Mutations in a minibinder against a phosphoesterase

Target, a phosphoesterase: MLTVVSDTHGTTDHRLRGRTLEAVREADRVVHAGDFYREAVLDDFLDVNDSLYGVTGNNDDDAVRARLPAERVVSYAGVALAVRHRSRSGATGLAMFGRERDADAVVFGHSHAPGFDDTGPLPLLNPGSHAQPRGNRPAHAELEPLEGRTGLSGRLVTPDGETFERFEIPARDG

Starting binder: SLEDLIAAHGRGSRAERRANRRRVRRYRRTLLDVAAQLQQRAAQPELLTPEQQRKIARQQREVEQELEAVARLL

Computed backbone of the complex, before any changes:
Amino acid sequence: MLTVVSDTHGTTDHRLRGRTLEAVREADRVVHAGDFYREAVLDDFLDVNDSLYGVTGNNDDDAVRARLPAERVVSYAGVALAVRHRSRSGATGLAMFGRERDADAVVFGHSHAPGFDDTGPLPLLNPGSHAQPRGNRPAHAELEPLEGRTGLSGRLVTPDGETFERFEIPARDG
Amino acid sequence: SLEDLIAAHGRGSRAERRANRRRVRRYRRTLLDVAAQLQQRAAQPELLTPEQQRKIARQQREVEQELEAVARLL
Repeated sequence: MLTVVSDTHGTTDHRLRGRTLEAVREADRVVHAGDFYREAVLDDFLDVNDSLYGVTGNNDDDAVRARLPAERVVSYAGVALAVRHRSRSGATGLAMFGRERDADAVVFGHSHAPGFDDTGPLPLLNPGSHAQPRGNRPAHAELEPLEGRTGLSGRLVTPDGETFERFEIPARDG
Repeated sequence: SLEDLIAAHGRGSRAERRANRRRVRRYRRTLLDVAAQLQQRAAQPELLTPEQQRKIARQQREVEQELEAVARLL
């Protein structure tokens, strides 16, 4: 399982609870789409699962920026995920970012609004914020390999364990 | 990104400026491919919800704005 989280907005700890904590602990890989805020929060995530693939967000401190890239590509089960916190050019900017990196989907954050959007040329996933929902559902995403073909099955999940959205990320034949 | 292309525009050695122009032309080709894909999806409205139609229209406007900005770098 690949677990996707974002926008923790912490000071001292990871702020994970319930299903979100279990999903991060159990994951083969954890993707964080930015805005840990503090280095202590980053370290607390690493204490739960050291297979952490994080990027910086706009509110991350200098210590976090010294340890994480602004963007990255994460491969899981033959699917390439391009990860960055935000784009000033909206959905078009995110799609261009992913296309330039030959990605199958883009993972981003910033808005704290969980959602999966496959209407454009490249799927876009925002896991929301597990800790700072700002009037949205508190959320994370869980991605699993498809059976019998390359691709990912995905869901958006609350910390209480409620699945409220399901999706698939297809991959190109490699 | 477009921001990176704008920041690099007109800067550096002659070779660096040629390399940046190649990146700008590549970026433009990708934008045109995205535009074509959006147009193809918009041409099949029976496969789209009203919300999806609105998202496609918004993204078409964003692509048009980016194409205008890219043209200034050529």

All structures and outcomes below came from computational prediction rather than measurement, and real binding may differ.

Design 1. With Y27V+L31V+E66T in place, the binder was predicted to fall far short of the parent sequence, initially the starting binder. Y27 and L31, on binder helix 2, had rested against target M96, while E66, on helix 3, had hydrogen-bonded to target S89 and touched T92. The shorter replacements may have failed to reach these partners, but the variant could not be placed reliably.

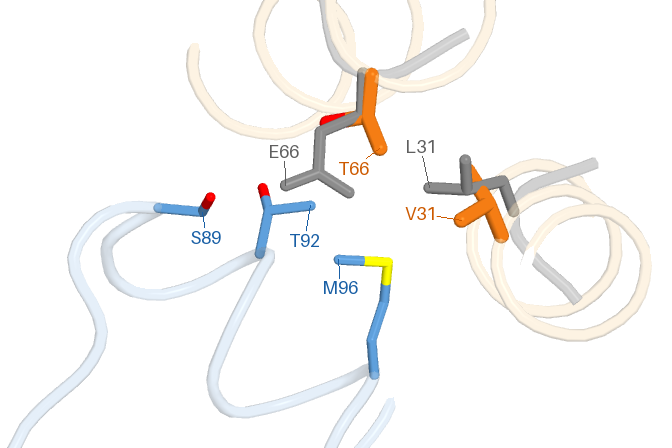
E66T and L31V near target S89, T92 and M96, with old side chains gray, new ones orange and target residues blue. Dashes in these pictures mark polar contacts in a single prediction; the text goes by what most predictions agree on, which may be fewer bonds.

Design 2. In the model, E3D+L38F+Q52L left the binder worse at binding, with an uncertain position on the target. E3, on helix 1, had formed a salt bridge with target R88, L38 had grazed target G120 and P121, and Q52 had lain against target T119. A shorter acid, a bulkier ring or the loss of an amide could each have contributed.

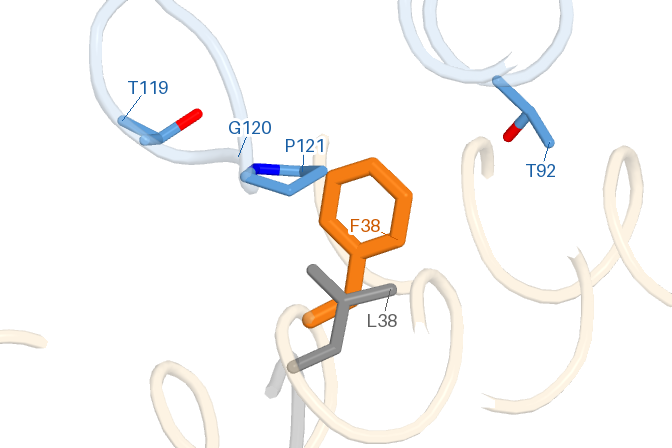
L38F with target T92, T119, G120 and P121.

Design 3. Predicted binding after E3D+L31Q+E66L was much poorer than that of the parent sequence. The mutations shortened the partner of target R88, put a polar amide where leucine had met target M96, and removed the group that hydrogen-bonded to target S89. No dependable complex emerged to show which mattered.

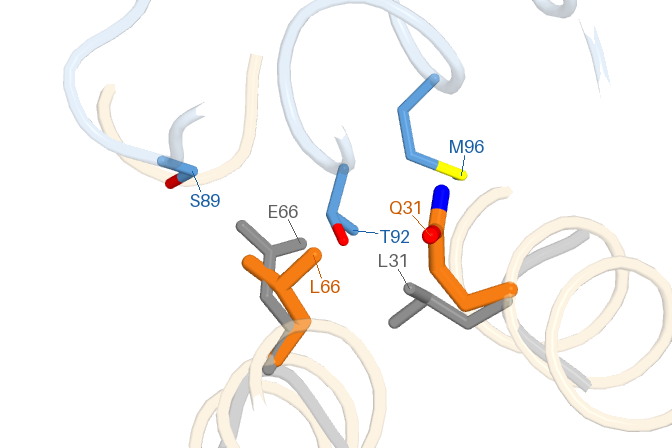
E66L and L31Q, laid onto the earlier design's pose, with target S89, T92 and M96.

Design 4. The binder bearing L31R+R41N+V63N was expected to hold the target far less well, and its orientation was unresolved. R41 had hydrogen-bonded to the backbone of target D118 and T119, a reach that asparagine might not manage. The other mutations replaced nonpolar contacts, L31 with target M96 and V63 with target T92, by groups that are costly to bury.

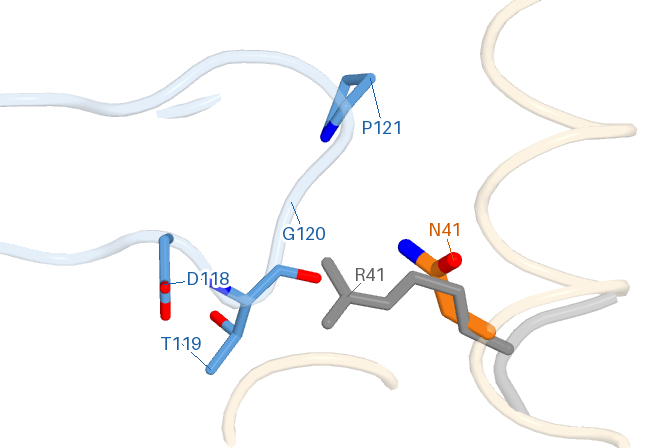
R41N, laid onto the earlier design's pose, with target D118, T119, G120 and P121.

Design 5. The L2F+E3Y+R41K variant probably bound better, according to the model, and became the parent sequence. Y3 lay against target R88 in place of the salt bridge, a pairing that suits an aromatic ring and arginine. K41 kept the backbone hydrogen bonds to target D118 and T119 and also touched G120, while position 2 made no persistent contact before or after. Binder K55 gained a salt bridge to target D117, although E62, V63 and E66 lost interactions around target S89 and T92. No single mutation could be credited.

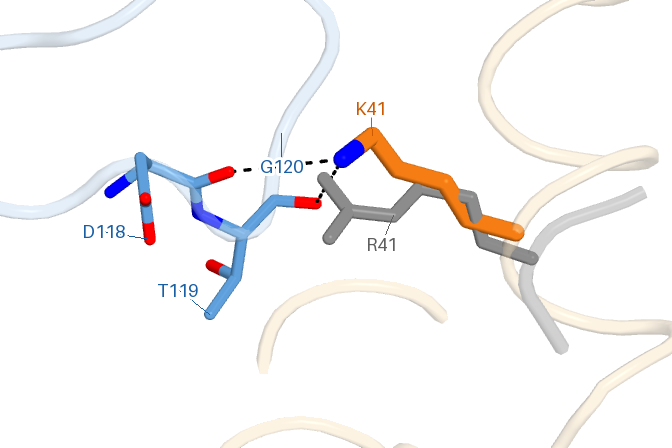
R41K with target D118, T119 and G120.

Design 6. With Q52E+K55R+E66D in place, the binder appeared in the prediction to underperform the parent sequence badly. Q52 had touched target T119, K55 had paired with target D117, and E66 had only brushed target S89 and T92. A new acid near the target's acidic D117 and D118 may have been unwelcome, but the modelled complex was too uncertain to tell.

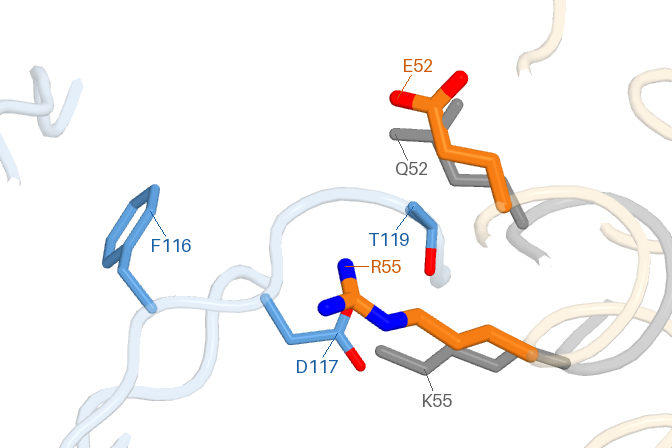
K55R and Q52E with target F116, D117 and T119.

Design 7. In the model, T30E+A43Q+E66S weakened binding. E30 retained the threonine's contact with target M96 and added a salt bridge to R99, as did binder D33. However, binder Q37 lost its hydrogen bond to that arginine, and L38 and K41 lost contact with target P121 and G120, respectively. S66 scarcely reached target T92, and position 43 stayed clear of the interface. The new charge pairs evidently did not compensate for the other changes.

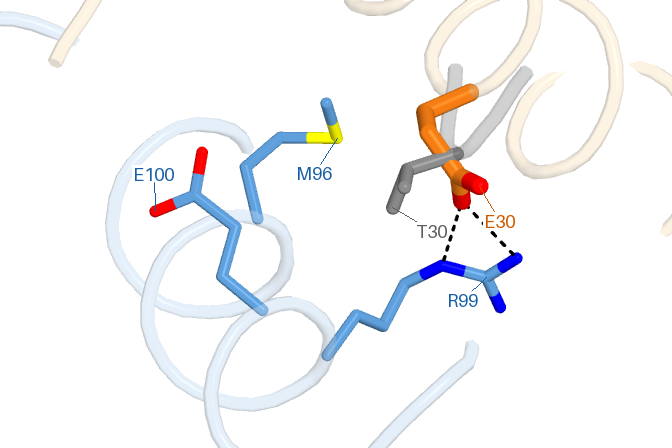
T30E with target M96, R99 and E100.

Design 8. Computed binding after E66Y was better than that of the parent sequence, and the mutation was carried forward. Where glutamate had made only glancing contact, tyrosine settled against target S89 and T92 and hydrogen-bonded to S89. Its broad ring and polar tip plausibly suited these small hydroxyl-bearing residues, outweighing the loss of the hydrogen bond between binder Q37 and target R99.

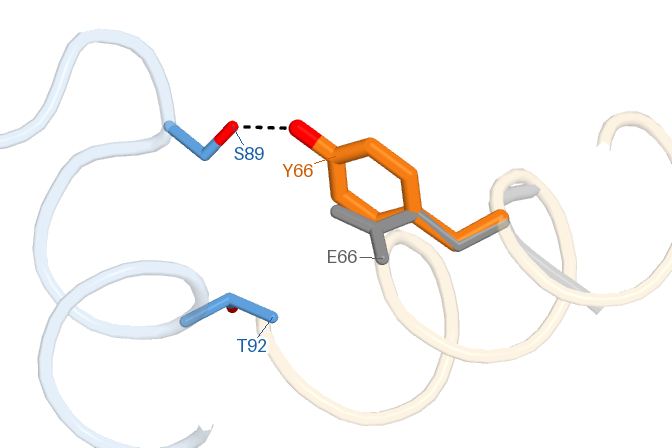
E66Y with target S89 and T92.

Design 9. The binder bearing Y27L+Q37E+Y66I was predicted to stick much more weakly than the parent sequence. L27 only skimmed target M96 and E100, which the tyrosine had covered, and I66 gave up the hydrogen bond to target S89 and hardly met T92. E37 gained a salt bridge to target R99 and still touched P121, but binder K41 lost a hydrogen bond to the target G120 backbone. Removing the aromatic rings seemed the likeliest cause.

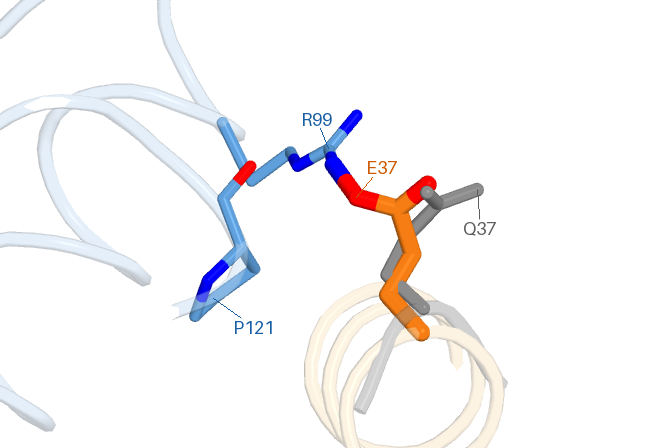
Q37E with target R99 and P121.

Design 10. The I56E+V63A variant was computed to bind far worse and had no trustworthy placement. On binder helix 3, I56 had leaned on target T119, whereas V63 had been only marginally in touch with target T92. Putting a charge at a nonpolar contact near the target's aspartates was a plausible fault, though it was not tested alone.

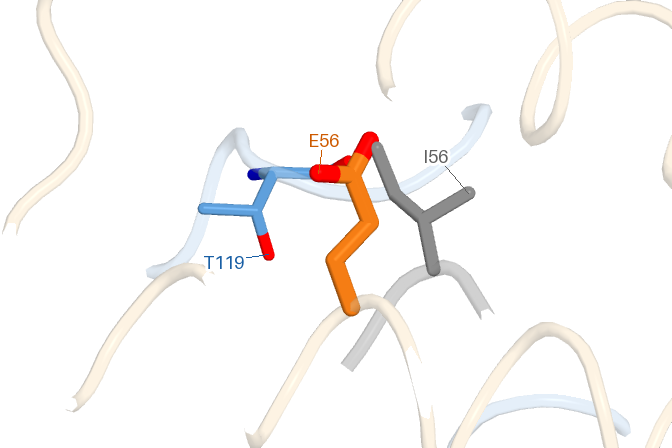
I56E with target T119.

Design 11. With K55S in place, the modelled binder fell well below the parent sequence. Lysine had formed a salt bridge with target D117 and lain along T119, whereas serine hydrogen-bonded to both. Binder Q59, E62 and V63 gained interactions with target T119 or T92, but Q37, L38 and K41 lost contact with target P121 or G120. This large loss from a single mutation suggested that hydrogen bonds could not replace the length and charge of lysine.

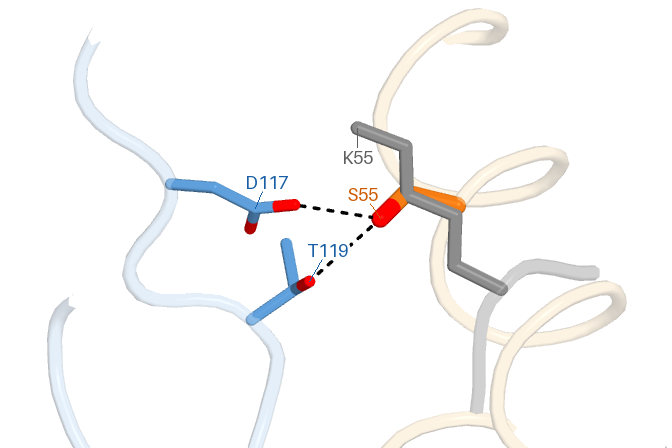
K55S with target D117 and T119.

Design 12. In the model, L31F+E62V left the binder much worse at binding. F31 still met target M96, and V62 touched target T92 without the glutamate's hydrogen bond. Binder Y27 exchanged its M96 contact for a hydrogen bond to target E100, and K41 lost its bonds to the backbone of target D118 and G120. The larger ring may have displaced helix 2, or the polar anchor at position 62 may have been missed; new contacts from binder Q37 and Q59 did not make up the difference.

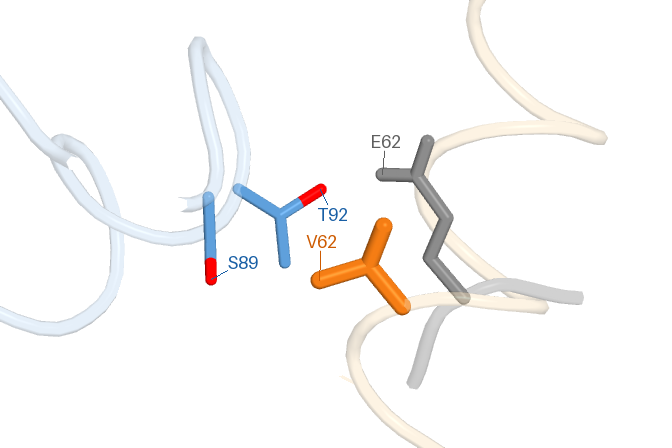
E62V with target S89 and T92.

Design 13. Predicted binding after Y3P+T30A+L38F was far below that of the parent sequence, and no credible arrangement was found. Proline removed the ring beside target R88 and could have disturbed helix 1. Alanine offered less surface than threonine to target M96 and E100, while phenylalanine may have crowded target P121, against which L38 had fitted.

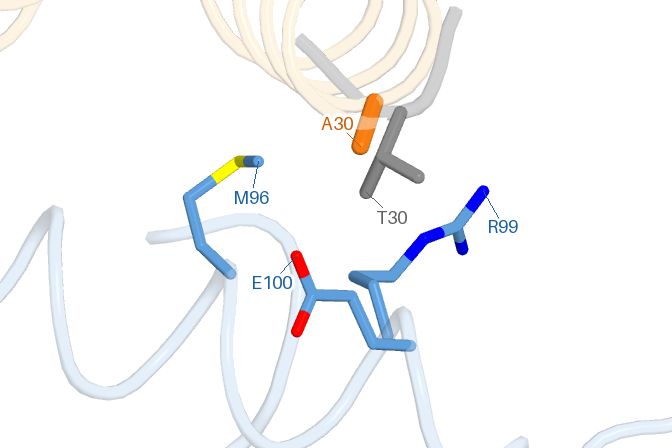
T30A with target M96, R99 and E100.

Design 14. The binder bearing T30E+Q59H was expected to grip the target better, and it became the parent sequence. E30 again touched target M96 and formed a salt bridge with R99. Q59 had been only loosely engaged, but H59 hydrogen-bonded to target D117 and lay against T119 and G120, while binder K55 lost its D117 salt bridge. Binder Q37 and E62 gained backbone hydrogen bonds to target P121 and A91, respectively, and L38 moved from target P121 to G120, which K41 no longer touched. Histidine's polar ring seemed suited to this loop, but T30E had different companions in design 7, so neither mutation was isolated.

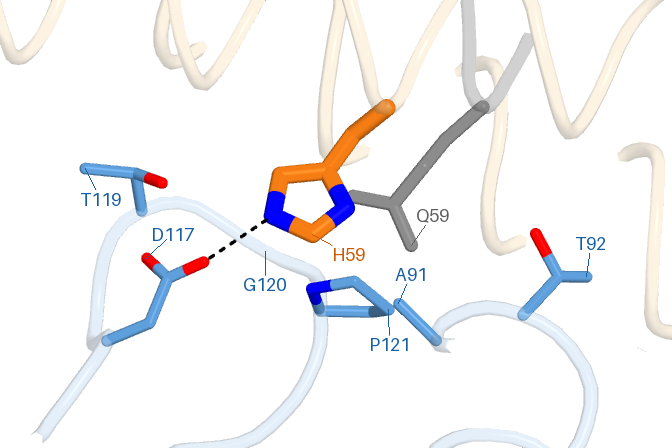
Q59H with target A91, T92, D117, T119, G120 and P121.

Design 15. The Q37E variant probably bound about equally in the model, and the parent sequence was retained. Glutamine had touched target P121 and hydrogen-bonded to its backbone. Glutamate instead formed a salt bridge with target R99, while binder D33 lost its own. The acids apparently competed for the same arginine, with no net benefit.

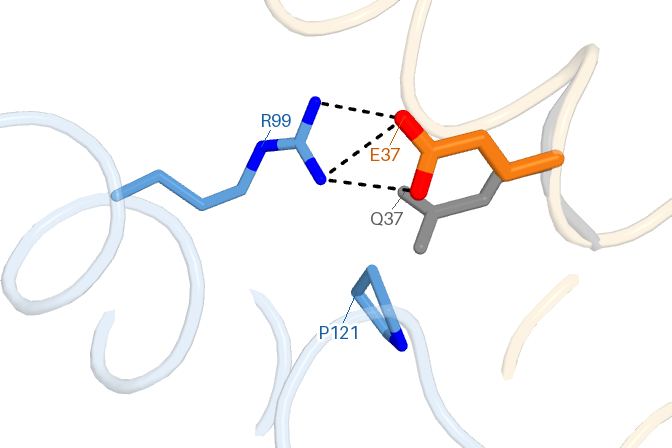
Q37E with target R99 and P121.

Design 16. With Q37F+K41Y+H59N in place, the binder was predicted to trail the parent sequence by a wide margin. Q37, K41 and H59 had hydrogen-bonded to the backbone of target P121, the backbone of D118, and D117, respectively. Bulky rings and a shorter amide may have been unable to preserve this network, although the complex was too poorly defined to confirm it.

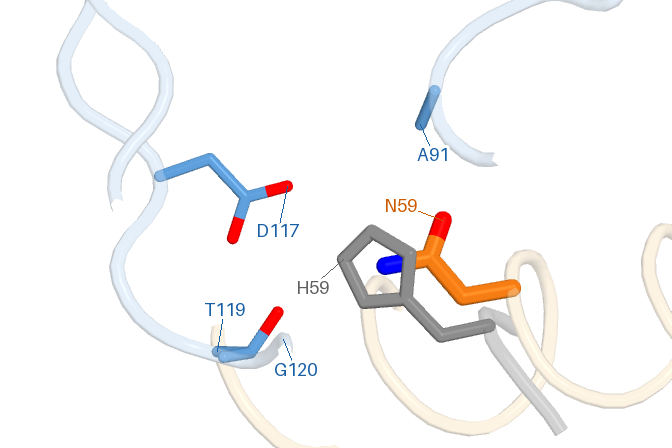
H59N with target A91, D117, T119 and G120.

Design 17. In the model, Y27I+D33I+L38S made binding much worse and left the binder's position in doubt. These helix 2 mutations removed the ring against target M96, an acid paired with target R99, and the leucine covering target G120. Their separate effects could not be distinguished.

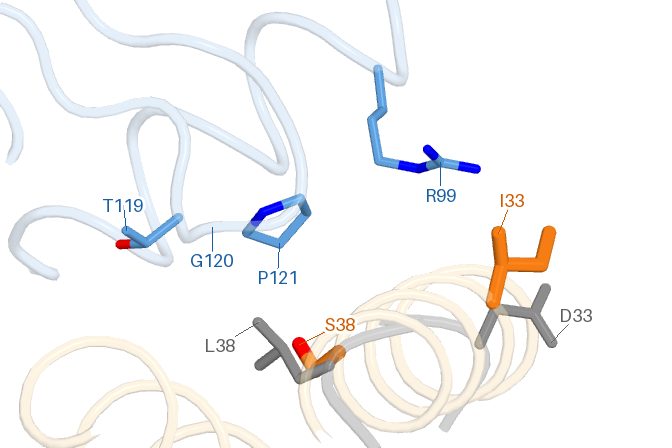
L38S and D33I with target R99, T119, G120 and P121.

The best sequence was design 14, which carried L2F+E3Y+T30E+R41K+Q59H+E66Y. It had a confidently modelled interface and was predicted to bind far better than the starting binder.

Final binder: SFYDLIAAHGRGSRAERRANRRRVRRYRRELLDVAAQLQQKAAQPELLTPEQQRKIARHQREVEQYLEAVARLL

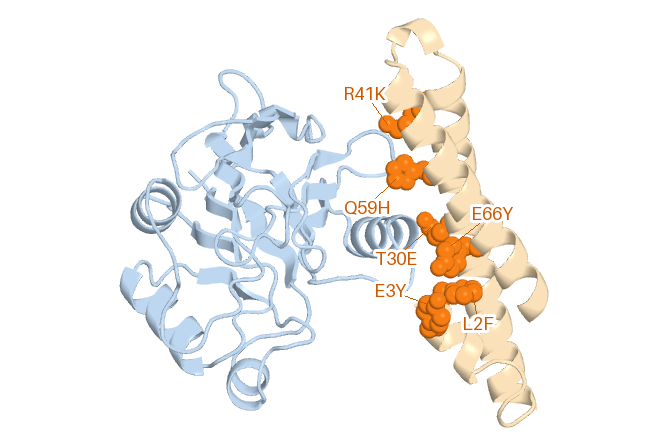
The final complex, with the target pale blue, the binder pale orange and side chains that differ from the start as orange spheres.

The predictions favored a binder whose helix 2 covered target M96 with Y27, E30 and L31, and met target R99 with acids at positions 30 and 33. Along the target's D117–P121 stretch, they favored side chains able to hydrogen-bond (Q37, K41 and H59), supported by close contacts from V34, L38, Q52, K55 and I56. Elsewhere, the preferred binder placed Y3 against target R88, a hydrogen-bonding E62 at target A91 and T92, and Y66 against target S89 and T92.

Single mutations gave the firmest guidance: the predictions preferred tyrosine to glutamate at binder position 66 and lysine to serine at 55, and showed no benefit from another acid at 37. Combined mutations argued more tentatively against shrinking the tyrosines, placing polar or charged groups at 31 or 56, enlarging L31 or L38, and removing the hydrogen-bonding group at 62.